Client: The target is ribosome hibernation promoting factor from a Saprospiraceae bacterium: MKININTVHFTADGKLRDHISEKLNKLVKFYDKLLGVEVFLKLENSGQVKDKIVELEAKLPGKTIFASATDKTFESSLDQAHEIIVRQLKRNKEKLKQAS

The starting antibody Fv is: VH: QVQLTESGPGLVAPSQSLSITCTVSGFSLTSQTGHWVRQPPGKGLEWLVVIFSERVENYNSALKSRLSISKDNSKSQVFLKMNSLQTDDTAMYYCARDFNLDYWGQGTTLTVSS VL: DIELTQSPATLSVTPGDSVSLSCRASQSLSKQLHWYQQKSHESPRLLIKYISHLVSGIPSRFSGSGSGTDFTLSINSVETEDFGMYFCQQNFDQPYTFGGGTKLEIK

Where does it sit?

Consultant: In the model it spans the target's strands and a neighbouring helix. The heavy chain meets F40 and F66 amid charged residues such as E38, K42, E55 and E57, while the light chain reaches I84, R87, Q88 and R91 on the helix. Target residues have no prefix; antibody residues carry H: or L: and are numbered sequentially along each chain. Every structure and ranking here comes from computer prediction rather than experiment.

Client: What do H:E54→R, H:V56→S, H:E57→G and H:N58→A do in CDR-H2?

Consultant: The design ranks higher and becomes the parent, the baseline for further substitutions. H:E54 holds a negative charge near the target's E38, whereas arginine forms a salt bridge there and a hydrogen bond to N6. H:S56 trades packing against T64 for a hydrogen bond, H:A58 gives up a bond to T64's backbone, and position H:57 has no stable contact either way. Turning repulsion into attraction plausibly helps, though the substitutions share the credit.

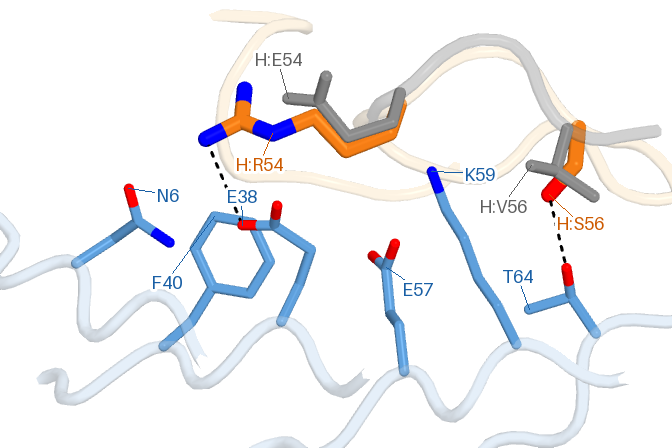
H:E54→R and H:V56→S near N6, E38 and T64, with old side chains gray, new ones orange and target residues blue. Only one of the repeated predictions is pictured each time, with dashes for its possible hydrogen bonds; the text follows the consensus of the predictions, so the two can differ.

Client: How about H:S53→D, H:R54→K, L:S30→K and L:S56→G?

Consultant: That ranks far lower, so the parent stays. In CDR-H2, aspartate loses the serine's packing with F40 and hydrogen bonds to E57, and lysine keeps none of the arginine's contacts. L:K30 in CDR-L1 pairs with E83 but lies near the positive R87, while position L:56 remains peripheral. The CDR-H2 losses seem the likeliest cause.

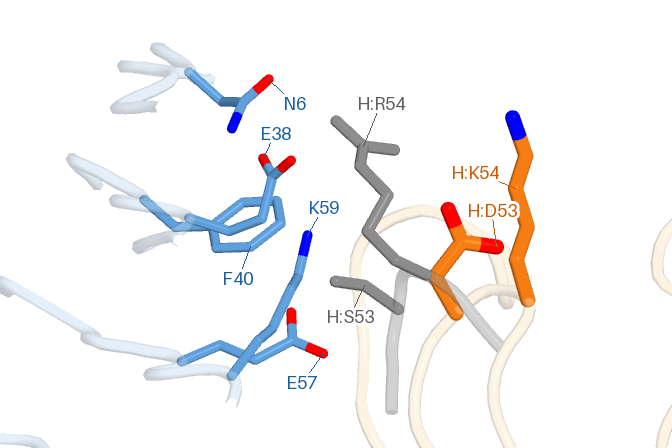
H:R54→K and H:S53→D with target N6, E38, F40 and E57.

Client: And H:Q32→D, in CDR-H1?

Consultant: It ranks about level and is not kept. Glutamine only grazes K42. Aspartate makes a salt bridge to it but also sits near the negative E55, so attraction and repulsion may cancel.

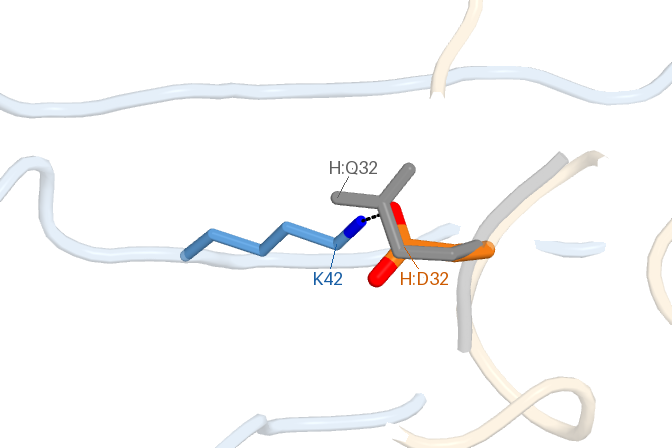
H:Q32→D beside target K42.

Client: What happens with H:Q32→N, H:R54→E, L:F92→L and L:Q94→T?

Consultant: This design ranks lower and is set aside. H:E54 finds a salt bridge with K59, but the arginine's bonds to E38 and N6 are gone. H:N32 adds a hydrogen bond to K42. In CDR-L3, L:T94 loses the glutamine's bond to T64's backbone, and L:L92 rests against I84 and R87 instead of R87 and R91. Either the charge reversal or the shorter side chain at L:94 could be responsible.

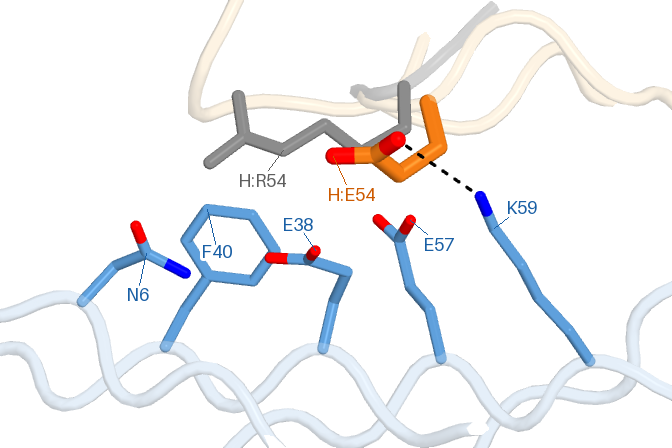
H:R54→E with target N6, E38 and K59.

Client: Suppose we combine H:S31→T, H:D98→E, L:S30→L and L:Q32→L?

Consultant: The rank is essentially unchanged, and the parent stands. H:T31 in CDR-H1 shifts its packing from F40 to V8. The longer H:E98 in CDR-H3 reaches K42 for a salt bridge, yet remains near E55. Both CDR-L1 leucines lie against I84, but the hydrogen bond from L:S30 to R87 goes, as do contacts between L:Y50 and S68. It looks like an even trade.

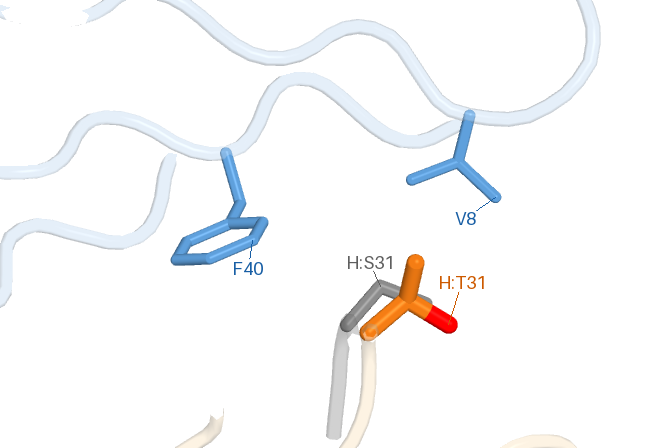
H:S31→T beside target V8 and F40.

Client: What does H:S53→D do alone?

Consultant: It ranks lower and is dropped. A small neutral residue that touches F40 and hydrogen-bonds to E57 becomes a carboxylate close to both E38 and E57. Its neighbours suffer too: H:R54 stops packing against E38, and H:S56 loses its bond to T64. Repulsion from this acidic patch is the natural inference.

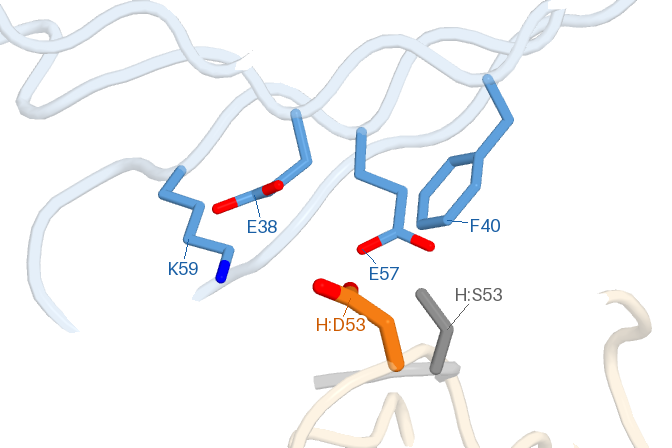
H:S53→D among target E38, F40, E57 and K59.

Client: And H:S53→P?

Consultant: Proline ranks alongside the parent, which keeps its serine. The ring still meets F40, but it cannot donate hydrogen bonds, and those to E57 disappear. They therefore seem dispensable, which suggests that aspartate's problem is mainly its charge.

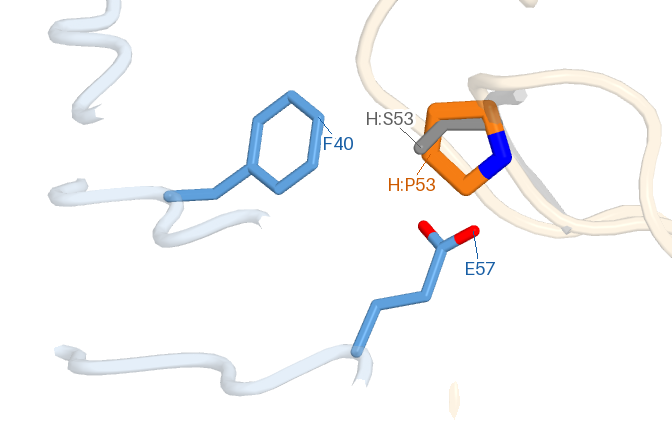
H:S53→P beside target F40 and E57.

Client: What about H:S31→Y?

Consultant: There is no real change in rank, so it is not adopted. Tyrosine covers V8 as well as F40, while L:Y50 loses its packing with S68. The hydrogen bond to K42 comes from the backbone at H:31 and persists, which may be why different side chains fit here.

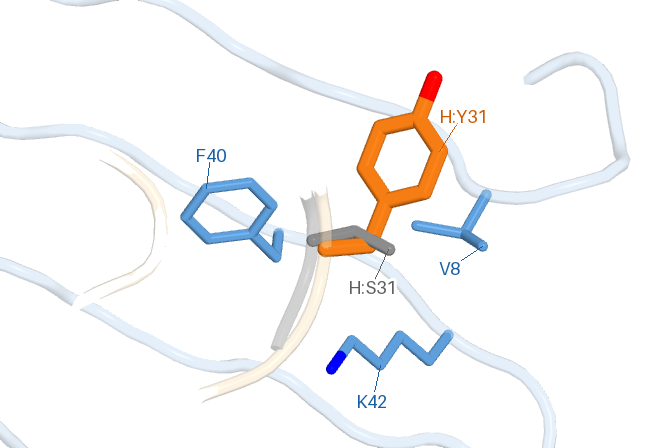
H:S31→Y with target V8, F40 and K42.

Client: How do H:F52→H, L:Q27→Y, L:N91→Y and L:F92→L fare?

Consultant: They roughly tie with the parent, and none carries forward. Histidine in CDR-H2 retains the phenylalanine's packing with E57 and F66, though not T64. At the helix, L:Y27 leans on R91 in place of a hydrogen bond, and L:Y91 lacks even the asparagine's faint contact with Q88. L:L92 settles against I84 and R87, keeping its backbone bond to Q88. Contacts are rearranged with no evident net gain.

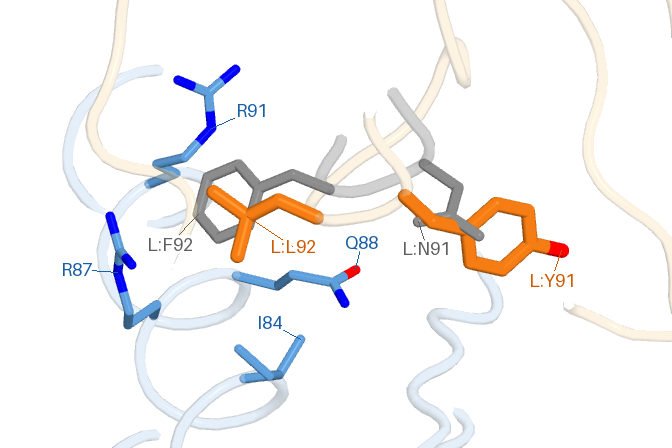
L:F92→L and L:N91→Y near target I84, R87, Q88 and R91.

Client: And H:F52→N with L:Q27→W, L:Q32→Y and L:H53→W?

Consultant: The design ranks far lower and is discarded. H:N52 hydrogen-bonds to E57 and still touches F66, but no longer packs across E57 and T64. L:W27 and L:W53 exchange hydrogen bonds to R91 and Q48 for packing against R91 and K50, while L:Y32 stays on I84. The antibody shifts on the target, and H:S31 and H:S53 leave F40. Losing the ring at H:52, adding bulk to the light chain, or both may cause that.

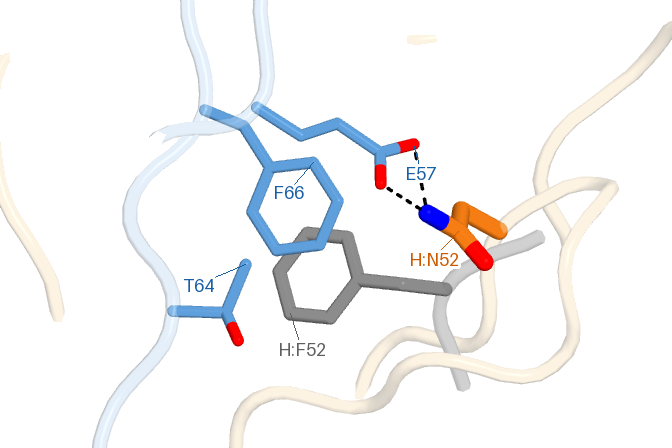
H:F52→N with target E57, T64 and F66.

Client: What comes of L:Y96→V, in CDR-L3?

Consultant: It ranks higher, giving a new parent. Neither residue does more than brush F66, so the effect appears indirect. H:V50 and H:A58 now close against F66, and framework H:K64 bonds to G62's backbone, although H:S53 loses its bonds to E57 and H:S31 leaves F40. The smaller valine may make room for the heavy chain to settle around the F66 ring.

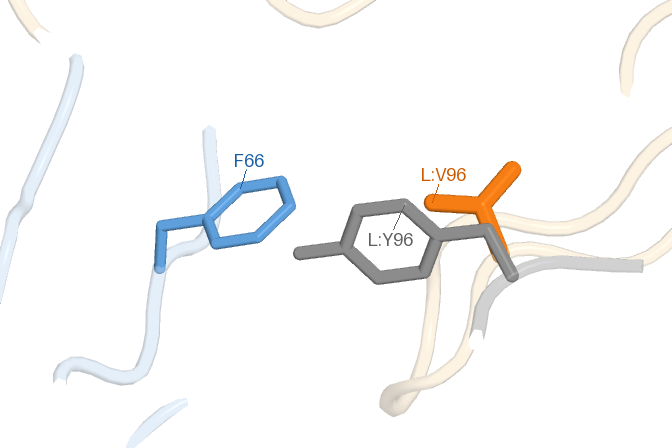
L:Y96→V beside target F66.

Client: From that parent, what about L:Q94→T alone?

Consultant: Threonine ranks lower, so glutamine stays. Both touch F66, so the direct contact does not explain the result. However, H:V50 and H:A58 come away from F66, hinting that the shorter, branched side chain disturbs the fit around that ring.

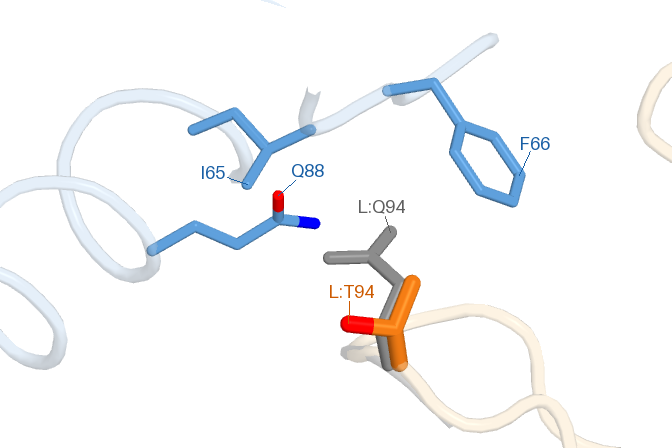
L:Q94→T near target I65, F66 and Q88.

Client: What if we make H:R54→E, H:D98→A, L:S30→E and L:Q94→M?

Consultant: Together they rank far lower, leaving the parent in place. H:E54 hydrogen-bonds to T64, but forfeits E38 and N6 and brings its charge near E57. L:M94 still meets F66, while H:V50 and H:A58 again lose it. H:A98 removes a like charge near E55 and L:E30 gains a salt bridge with R87, but these apparently cannot offset the losses around CDR-H2.

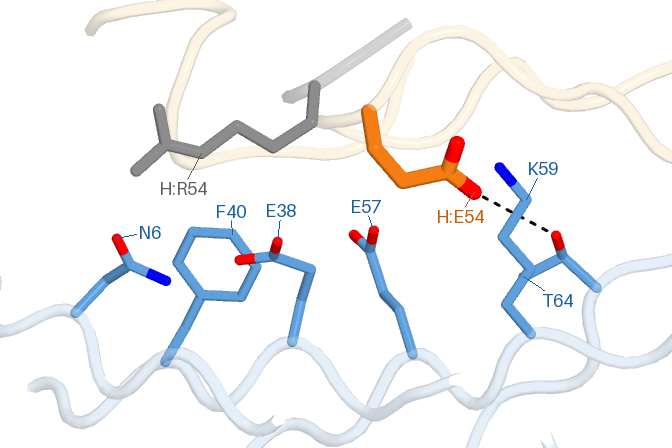
H:R54→E with target N6, E38, E57 and T64.

Client: How about H:S56→P with H:D98→N, H:F99→L and H:N100→T?

Consultant: This ranks far lower than the parent and is not kept. In CDR-H3, H:F99 spreads over E55, F66, A67 and S68, whereas leucine reaches only F66. H:N98 sheds the negative charge but hardly engages the target, H:T100 loses a marginal contact with S68, and H:P56 only skims T64. A broad, flat ring probably suits this strand surface, although no design isolates that substitution.

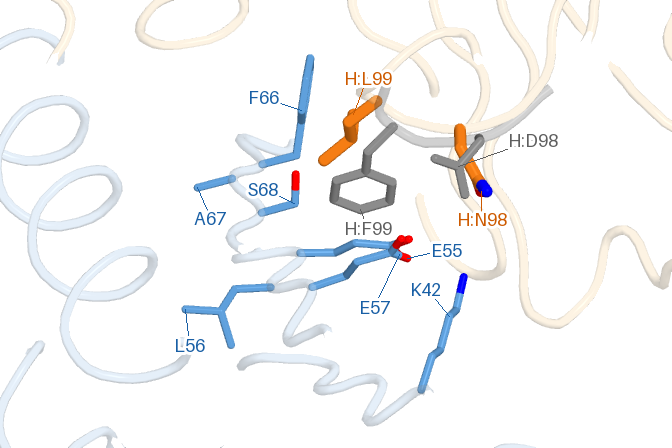
H:F99→L and H:D98→N with target K42, E55, F66, A67 and S68.

Client: And H:S31→T, L:H53→K, L:V55→M and L:F92→V?

Consultant: That combination ranks higher and takes over as parent. In CDR-L2, L:K53 replaces a hydrogen bond to Q48 with a salt bridge to D51, while position L:55 still makes no lasting contact. H:T31 preserves the contacts with V8 and K42, and L:V92 those with I84, R87 and Q88. Nearby, L:Q27 and L:S28 gain hydrogen bonds to R87, and framework H:W47 joins the packing around F66. The new charge pair may contribute, but its share cannot be separated from the rest.

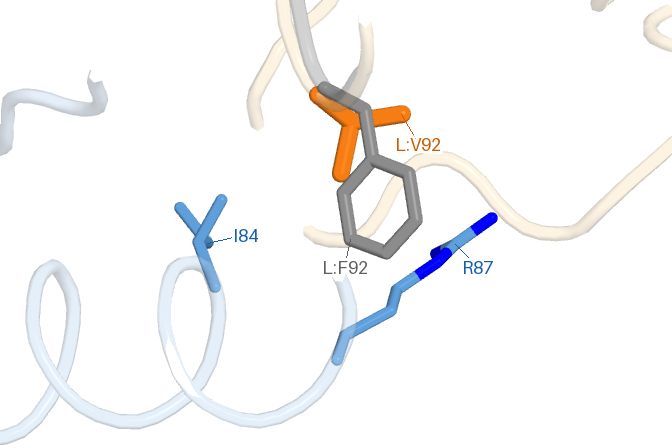
L:F92→V beside target I84 and R87.

Client: What does L:S28→Q do in CDR-L1?

Consultant: The ranking holds about steady, and serine is retained. Both residues bond to R87 through their backbone, so the side chain probably matters little.

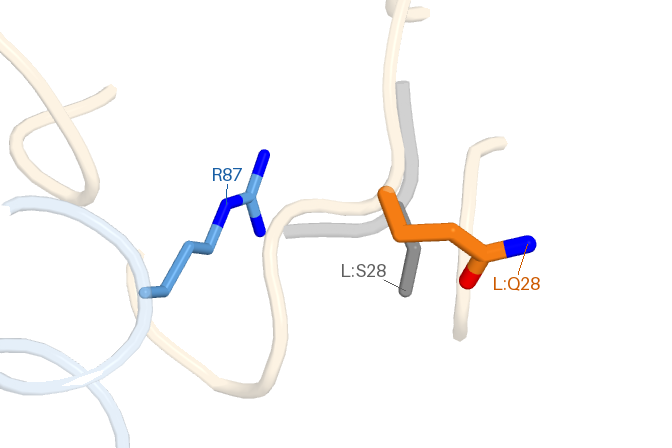
L:S28→Q beside target R87.

Client: Which design comes out best overall?

Consultant: The current parent, which ranks far higher than the start and has a confidently predicted interface. It carries H:S31→T, H:E54→R, H:V56→S, H:E57→G, H:N58→A, L:H53→K, L:V55→M, L:F92→V and L:Y96→V.

Its sequence is: VH: QVQLTESGPGLVAPSQSLSITCTVSGFSLTTQTGHWVRQPPGKGLEWLVVIFSRRSGAYNSALKSRLSISKDNSKSQVFLKMNSLQTDDTAMYYCARDFNLDYWGQGTTLTVSS VL: DIELTQSPATLSVTPGDSVSLSCRASQSLSKQLHWYQQKSHESPRLLIKYISKLMSGIPSRFSGSGSGTDFTLSINSVETEDFGMYFCQQNVDQPVTFGGGTKLEIK

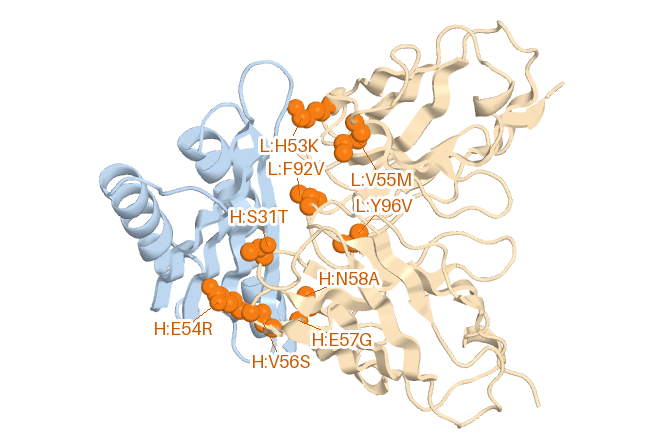
The whole final complex, with the target pale blue, the antibody pale orange and side chains that differ from the start as orange spheres.

Client: So what does this target want from a binder?

Consultant: The predictions favor a close hydrophobic fit around F66. That means aromatic rings at H:52 and H:99, supported by H:W47, H:V50 and H:A58, with glutamine at L:94 and the smaller valine at L:96. They also favor positive partners for the target's acids, namely arginine at H:54 for E38 and lysine at L:53 for D51, though each arrives with other substitutions. H:53 suits a small, uncharged residue against F40.

Along the helix, the modelled interface uses a hydrophobic residue at L:92 against I84 and R87, hydrogen bonds from CDR-L1 to R87, and a salt bridge from L:D93 to R91. Positions H:31 and L:28, which bond through their backbones, tolerate change.

The predictions argue against aspartate at H:53 and threonine at L:94, each of which lowers the rank alone. With less certainty, since the evidence comes from combinations, they also disfavor glutamate at H:54 and removing the ring from H:52 or H:99.